# Fitting a helical minibinder to a bacterial toxin

This site on a toxin from Pseudomonadota posed a mixed chemical problem. Leucine, phenylalanine and proline offered nonpolar surface, but beside them lay arginines, whose charged tips need water or a polar partner. A binder had to cover the one without stranding the other.

Target sequence: MSTFRLTADAKNDLVEIRRYTLHQWGALQASTYLAELRSTFHLLAESPRLGRARPDVAPGVLSFPHGGHVVYYQTRESVLIVFAVLHKSMVPESHLTSRSPE

Starting binder, 83 residues: GLSRKELKRLIRKNRADMIKAYVEIIRLLEEKAKEGKEDSKKVEEIISILQDLMDEVFYNSEDGAFEVFAELLRFLIRRFREQ

Predicted starting complex, target first:
């Protein structure tokens, strides 16, 4: 049975995404987007191979697009660990160098 | 023409539709391979190609490309479902 967890950094990413989408789209659309994003985390936990391998980020890292964002994750002992959710315009090397996928 | 706001909304919708189709074909191909209805090595090659194309289309932000790729993905979905 697959589950997912968010690192502290990924949780902070979601806070920033909620702020941005609230400002740009309004409360209903922001809530909908965040709910869909959580559904994507569940989907990836069930089917981790949907993501593309990202050895350029680190060994075992995968990425998957959602809307205009990219979900970065690893699988540890059947748990999906989401450690970043970044807008597609953000360069992953610049934003992921100091992150721990715990 | 569409207003700037309407164009942005359409782009978001087309991108979401493309990603949805992408999920569908990847899952279908893996299903077919697990059921023995498709050769696993060919499935892995097709998935690798689709991943490369998805990256190219996703990062290059042209609305027309989202629609075209989504239609290609839907065509593949139909072809593999009818086997």
């Amino acid at each position: 049975m697959s589950t997912f967890r968010l690192t502290a950094d990924a949780k902070n990413d979601l806070v920033e995404i909620r702020r941005y989408t609230l400002h740009q789209w309004g409360a209903l659309q922001a809530s909908t987007y965040l709910a869909e994003l959580r559904s994507t985390f569940h989907l990836l936990a069930e089917s981790p191979r949907l993501g593309r391998a990202r050895p350029d980020v680190a060994p075992g890292v995968l990425s998957f697009p959602h809307g205009g964002h990219v979900v970065y994750y690893q699988t540890r002992e059947s748990v999906l660990i989401v450690f970043a959710v970044l807008h597609k315009s953000m360069v992953p090397e610049s934003h992921l160098t100091s992150r721990s996928p715990e | 023409g569409l207003s700037r706001k309407e164009l942005k909304r359409l782009i978001r919708k087309n991108r979401a539709d493309m990603i949805k189709a992408y999920v569908e074909i990847i899952r279908l191909l893996e299903e077919k391979a697990k059921e023995g209805k498709e050769d696993s090595k060919k499935v892995e090659e097709i998935i690798s190609i689709l991943q490369d194309l998805m990256d190219e289309v996703f990062y290059n932000s042209e609305d027309g490309a989202f629609e075209v790729f989504a239609e290609l993905l839907r065509f593949l979905i139909r072809r593999f479902r009818e086997q």

All structures and binding outcomes here were computed, and none came from an assay. Each mutant was compared with the parent, meaning the best design up to that point.

## Around target Arg52, and the binder's N-terminal end

Asp55→Val replaced a residue of the binder's second helix that packed against target Arg52 and formed a salt bridge with it. The substitution was computed to be favorable and was carried forward. Valine kept the packing without the charge. In the first helix, binder Tyr22 gained packing and a backbone hydrogen bond with target Leu50, and Ile26 reached target Arg49, while Arg12 and Arg15 lost their contacts. The benefit may have come from this reseating.

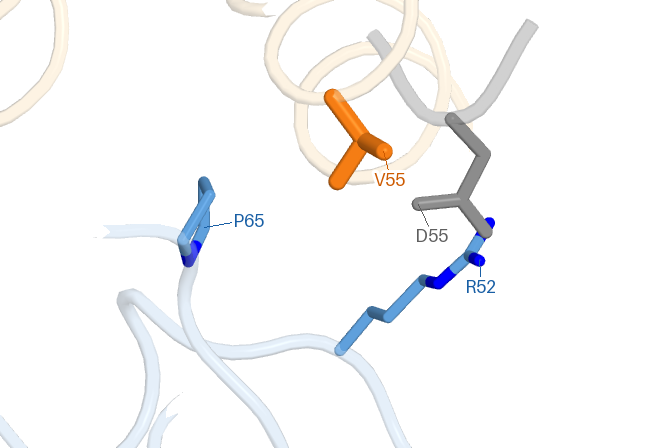
Asp55→Val beside target Arg52 and Pro65, with the old side chain gray, the new one orange and target residues blue. These views use one predicted model apiece and draw its polar contacts as dashes; the text goes by what most predictions agree on, which may be fewer bonds.

Lys8→Tyr altered a first-helix position with no steady target contact. Predicted binding was essentially unchanged, and the parent stayed. The tyrosine found no partner either.

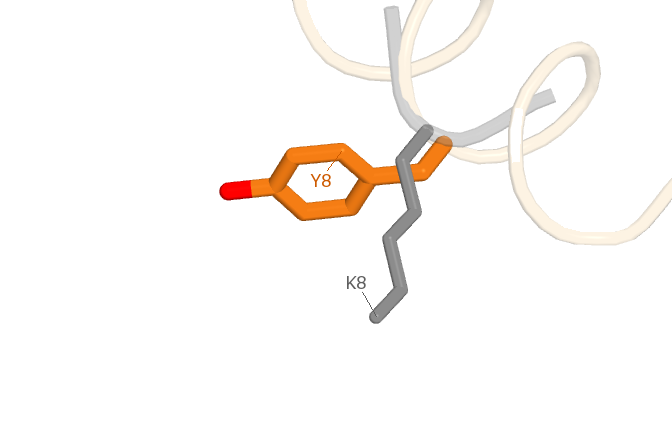
Lys8→Tyr, with no target residue near enough to draw.

## The second helix and the target's Arg49–Arg52 stretch

In Ile47→Glu + Tyr59→His, the binder's isoleucine had rested on target Arg49, while its tyrosine had packed on Pro65 and Lys88 and hydrogen-bonded to the His69 backbone. The pair was computed to be strongly unfavorable. No reliable pose emerged, and lost packing at either position could have been responsible.

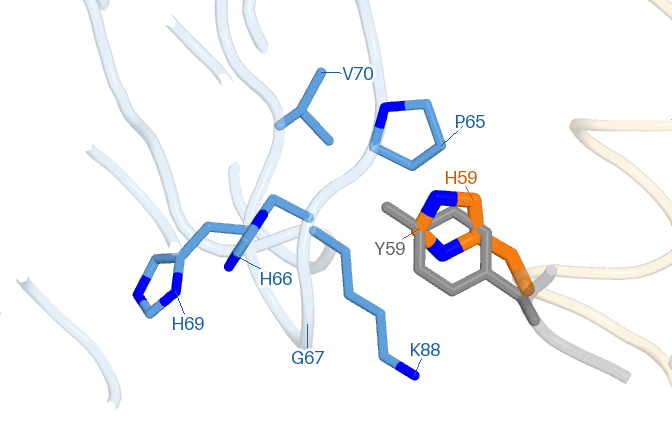
Tyr59→His laid onto the parent's pose, near target Pro65, His69 and Lys88.

Asp52→Glu lengthened the binder side chain that formed a salt bridge with target Arg52. Despite the conserved charge, the computed effect was very unfavorable. The complex could not be modelled with confidence; perhaps the extra methylene put the carboxylate out of register.

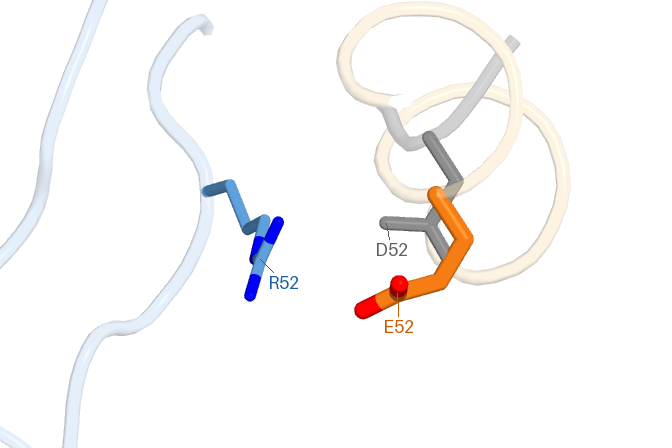
Asp52→Glu beside target Arg52.

Glu44→Tyr + Gln51→Tyr replaced the binder's salt bridge to target Arg49 and a glutamine that hydrogen-bonded to the Arg49 and Gly51 backbones and packed on Gly51 and Arg52. This mutant came out highly unfavorable in the calculation. Its placement was uncertain, plausibly because bulky rings could not reproduce those polar interactions.

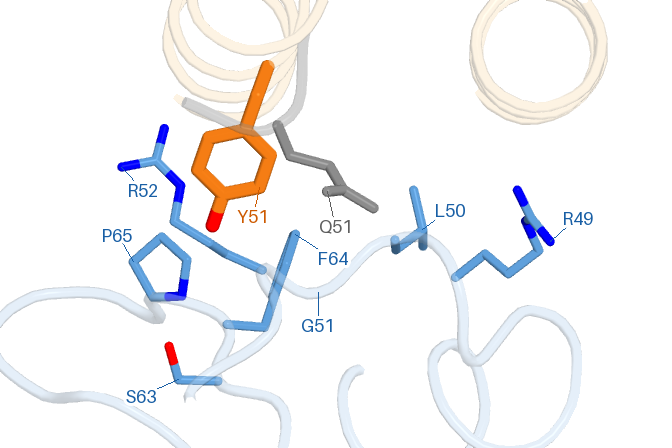
Gln51→Tyr near target Arg49, Gly51 and Arg52.

Val23→Leu + Ile47→Trp enlarged binder residues that touched target Leu43 and Leu50, and target Arg49, respectively. Together they were computed to be severely unfavorable. No dependable pose remained, suggesting crowding at one or both positions.

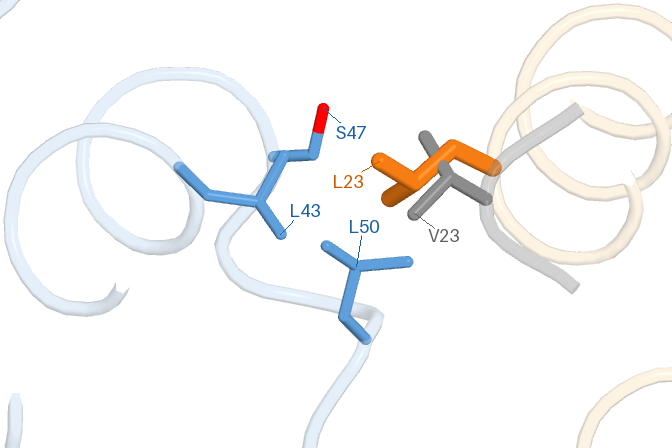
Val23→Leu laid onto the parent's pose, near target Leu43, Ser47 and Leu50.

Ile47→Lys + Val55→Ile changed the binder residues lying against target Arg49 and Arg52. The prediction was again very unfavorable. Lys47 hydrogen-bonded to the target's Arg49 and Gly51 backbones and touched Arg52, but brought positive charge close to Arg49. Ile55 packed on target Pro65 and Lys88 instead of Arg52, and binder Ile26 and Gln51 lost some packing. Repulsion and rearrangement may both have contributed.

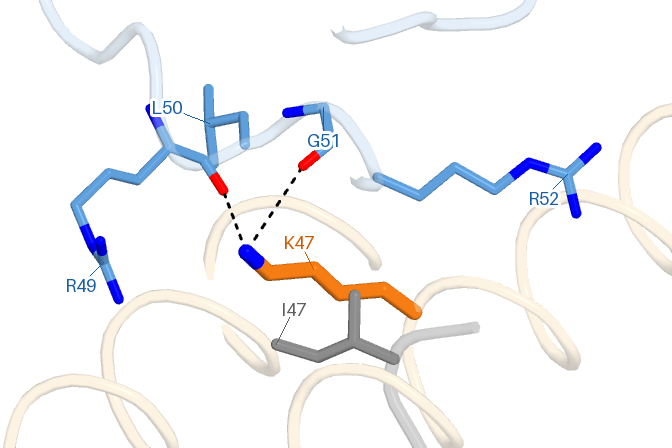
Ile47→Lys near target Arg49, Gly51 and Arg52, with the parent laid onto the new pose.

## The target's Phe64–Gly67 segment and the polar rim

Glu30→Gln + Phe58→Leu removed a binder charge that paired with and packed against target Arg49, plus a ring covering target Pro65, His66 and Gly67. The combination was computed to be strongly unfavorable. Without a trustworthy pose, the lost charge and the reduced coverage were both candidate causes.

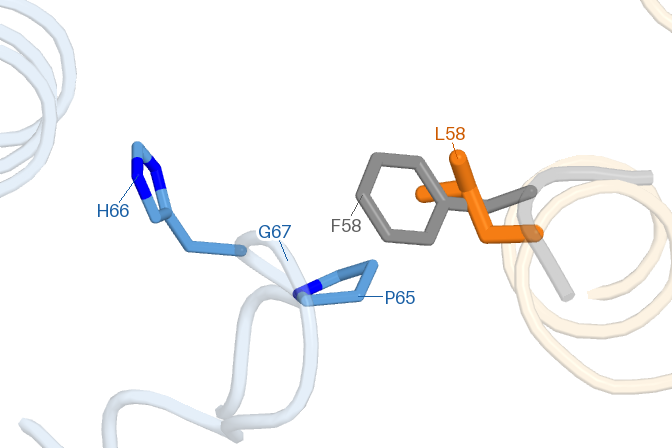
Phe58→Leu beside target Pro65, His66 and Gly67.

Arg27→Asn + Phe58→Met replaced that same ring and a binder arginine that formed a salt bridge with target Glu46 and a hydrogen bond with Ser47. This time the computed result was unfavorable, though less drastically. Asn27 kept only the Ser47 bond, Met58 touched only Pro65, and binder Tyr59 gained contact with target Val70. The flexible methionine probably covered less surface than the ring, although the lost salt bridge could also have mattered.

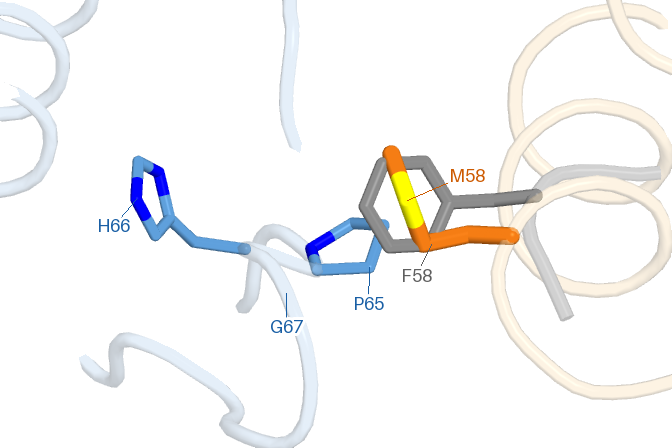
Phe58→Met beside target Pro65, His66 and Gly67.

Arg27→Asp + Met54→Phe reversed the binder charge facing target Glu46 and replaced a methionine packed on target Phe64 and Pro65. The mutant was predicted to be highly unfavorable. The pose shifted: Asp27 paired with target Arg49, Phe54 lay on Leu50 and Phe64, and binder Phe58 and Tyr59 reached target Leu43 and His66. Binder Val23 lost its packing and Tyr22 its backbone hydrogen bond. Repulsion from Glu46 may have helped unseat the first helix.

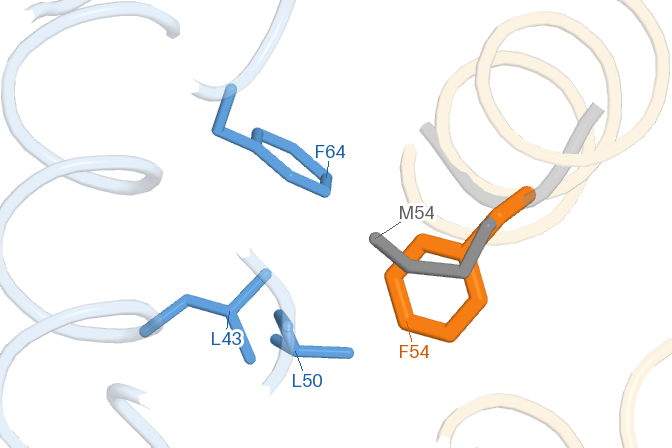
Met54→Phe near target Leu43, Leu50 and Phe64, with the parent laid onto the new pose.

## Target Arg49 and the leucine patch

Glu44→Ile removed the binder's second-helix salt bridge to target Arg49. On its own, this was computed to be very unfavorable. No convincing complex formed in the model, consistent with Arg49 needing an acidic partner here.

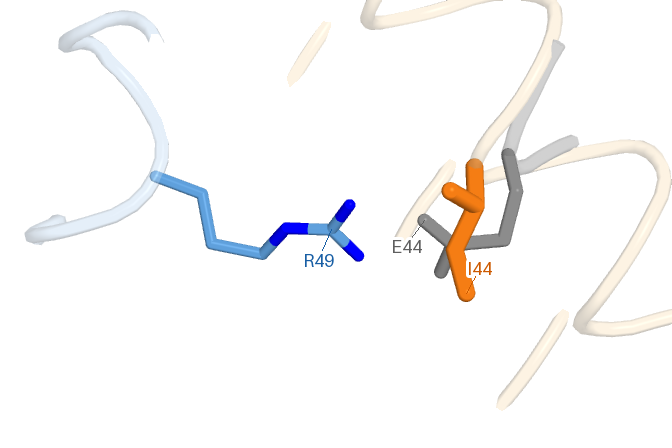
Glu44→Ile laid onto the parent's pose, beside target Arg49.

Val23→Phe put a ring where the binder's valine met target Leu43 and Leu50. The calculation made it severely unfavorable. The binder had no well-defined position, and since the Leu23 mutant had fared similarly, space was the likely constraint.

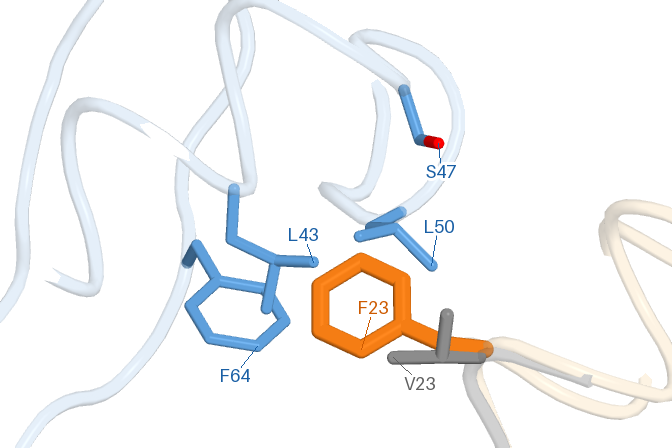
Val23→Phe laid onto the parent's pose, near target Leu43, Ser47, Leu50 and Phe64.

## The binder's loop and the surface around target Pro65

Ser61→Gln changed a binder loop residue that made no lasting contact with the target. It was computed to be favorable and joined Val55 in the parent. Glutamine made no steady contact either, so the contacts left the gain unexplained.

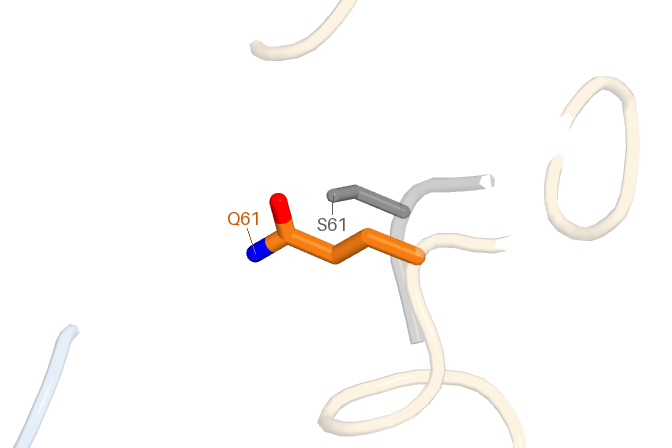
Ser61→Gln, with no target residue near enough to draw.

Val55→Tyr enlarged the binder residue resting on target Arg52. A strongly unfavorable prediction followed. Tyrosine touched both Arg52 and Pro65, but binder Tyr59 lost its Pro65 packing and His69 backbone bond, and Ile26 left target Arg49. The ring apparently gained surface at other residues' expense.

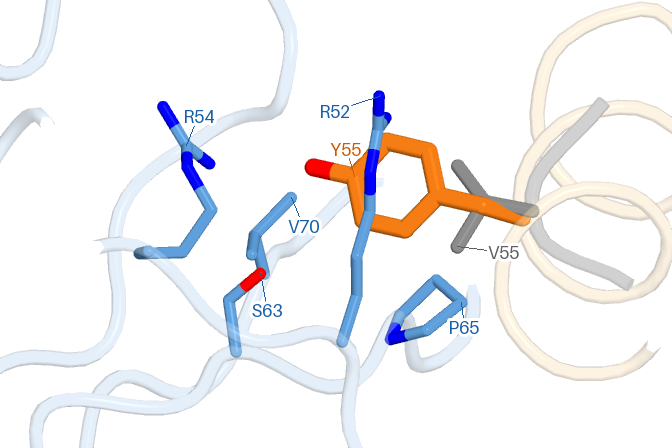
Val55→Tyr near target Arg52, Pro65 and Val70.

Glu44→Asp + Met54→Tyr shortened the binder's acidic partner for target Arg49 and replaced the methionine on target Phe64 and Pro65. The pair was computed to be favorable, and both were kept. Asp44 preserved the salt bridge and Tyr54 the packing, although binder Tyr59 lost its bond to the His69 backbone. A shorter acid and a flat ring may have held these contacts more rigidly, but neither was tested alone.

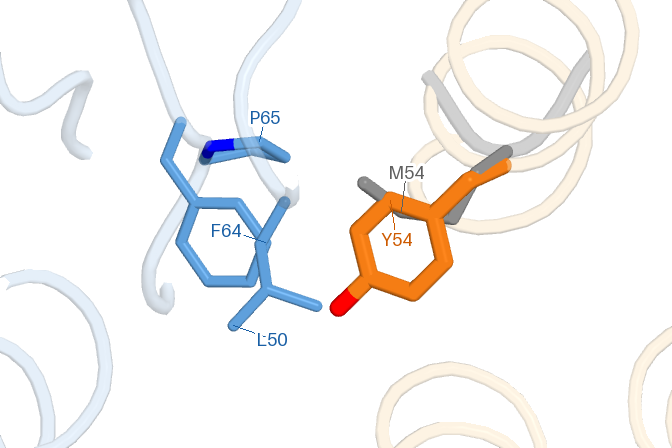
Met54→Tyr near target Leu50, Phe64 and Pro65.

## Along the binder's first helix

Ile19→Arg + Arg27→Asn changed a binder isoleucine with no steady contact in this parent and the arginine that engaged target Glu46 and Ser47. The computed effect was neutral, so neither was kept. Arg19 hydrogen-bonded to target Thr40 and packed on Phe64, while Asn27 retained only the Ser47 bond. Either the gains offset the lost salt bridge or neither mattered much.

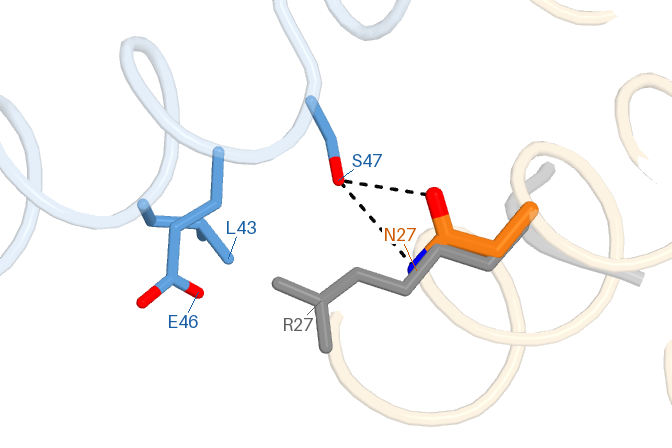
Arg27→Asn near target Leu43, Glu46 and Ser47.

Lys5→Leu + Arg15→Glu replaced binder residues that had no persistent target contact in the parent. This mutant was computed to be unfavorable. The new residues made none either, leaving no direct explanation, though the binder's net charge had become more negative.

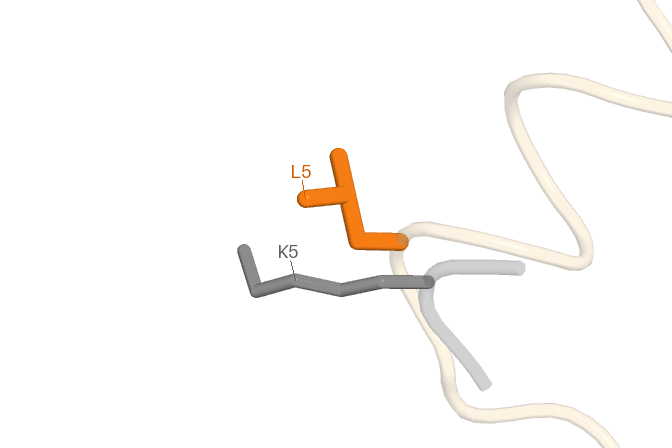
Lys5→Leu, with no target residue near enough to draw.

Tyr22→Leu + Ile47→Asp removed the binder's packing and backbone hydrogen bond at target Leu50, along with the isoleucine on target Arg49. The predicted outcome was very unfavorable. No credible pose was found. Leucine cannot supply tyrosine's hydroxyl and aspartate offers little nonpolar surface, so either could have been costly.

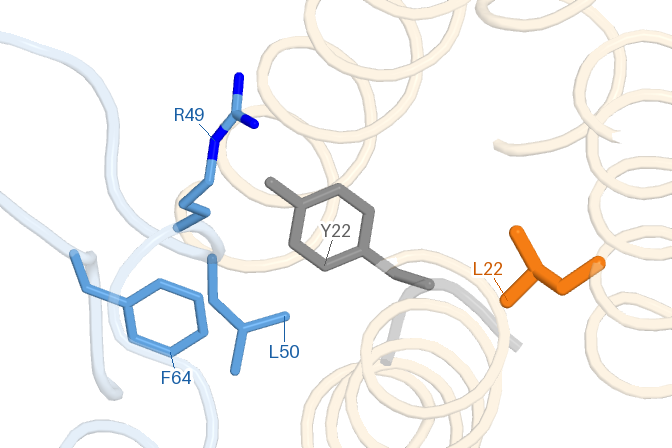
Tyr22→Leu laid onto the parent's pose, near target Arg49, Leu50 and Phe64.

Lys5→Leu + Ile19→Leu involved binder positions that both lacked steady contacts in the parent. The combination was computed to be favorable and was retained. Leu19 packed on target Leu43, binder Val55 gained target Pro65, and Leu5 still had no partner. Leucine's different branching plausibly extended the nonpolar patch, although a contribution from Leu5 could not be excluded.

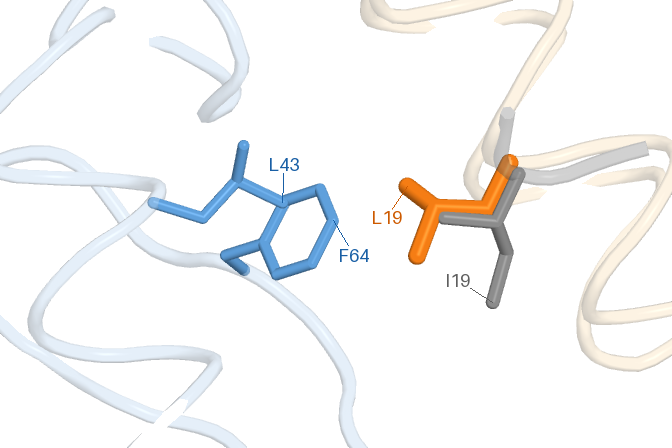
Ile19→Leu near target Leu43 and Phe64.

## What this target wants from a binder

The best design carried Lys5→Leu + Ile19→Leu + Glu44→Asp + Met54→Tyr + Asp55→Val + Ser61→Gln. Its predicted binding was far better than the starting design's, with a confidently modelled interface.

Final sequence: GLSRLELKRLIRKNRADMLKAYVEIIRLLEEKAKEGKEDSKKVDEIISILQDLYVEVFYNQEDGAFEVFAELLRFLIRRFREQ

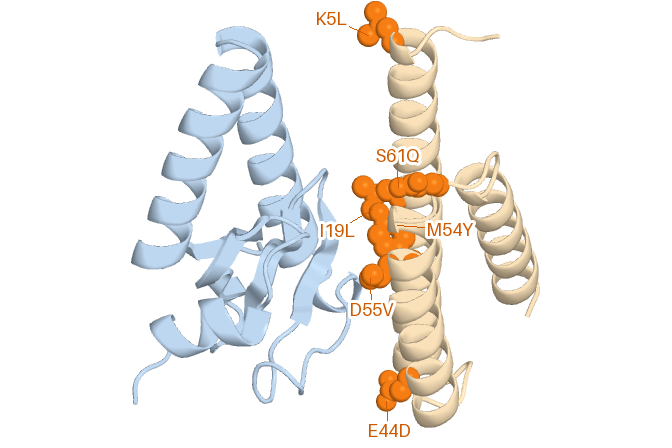
The final complex, with the target pale blue, the binder pale orange and the substituted side chains as orange spheres.

The predictions favored closely fitted nonpolar packing on target Leu43 and Leu50, supplied by binder Leu19, Tyr22, a small Val23 and Ile26, with Tyr22 also bonding to the target backbone. Around target Arg49 they favored an acid at binder position 44, with Glu30 and Ile47 packed alongside and Gln51 hydrogen-bonding to the backbone. Every mutant that replaced Ile47 was strongly unfavorable, though each carried another substitution.

Along target Phe64–Gly67 and Lys88, the preferred designs used aromatic rings at binder positions 54, 58 and 59, with a compact Val55 between target Arg52 and Pro65. At the rim, binder Arg12 paired with target Glu36 and Arg27 bonded to Ser47.

The predictions argued against large rings at binder positions 23 and 55, removing the acid at 44, and lengthening Asp52. With less certainty, because they came from paired substitutions, they also disfavored a charge at 47, an acid at 27 and loss of the ring at 58.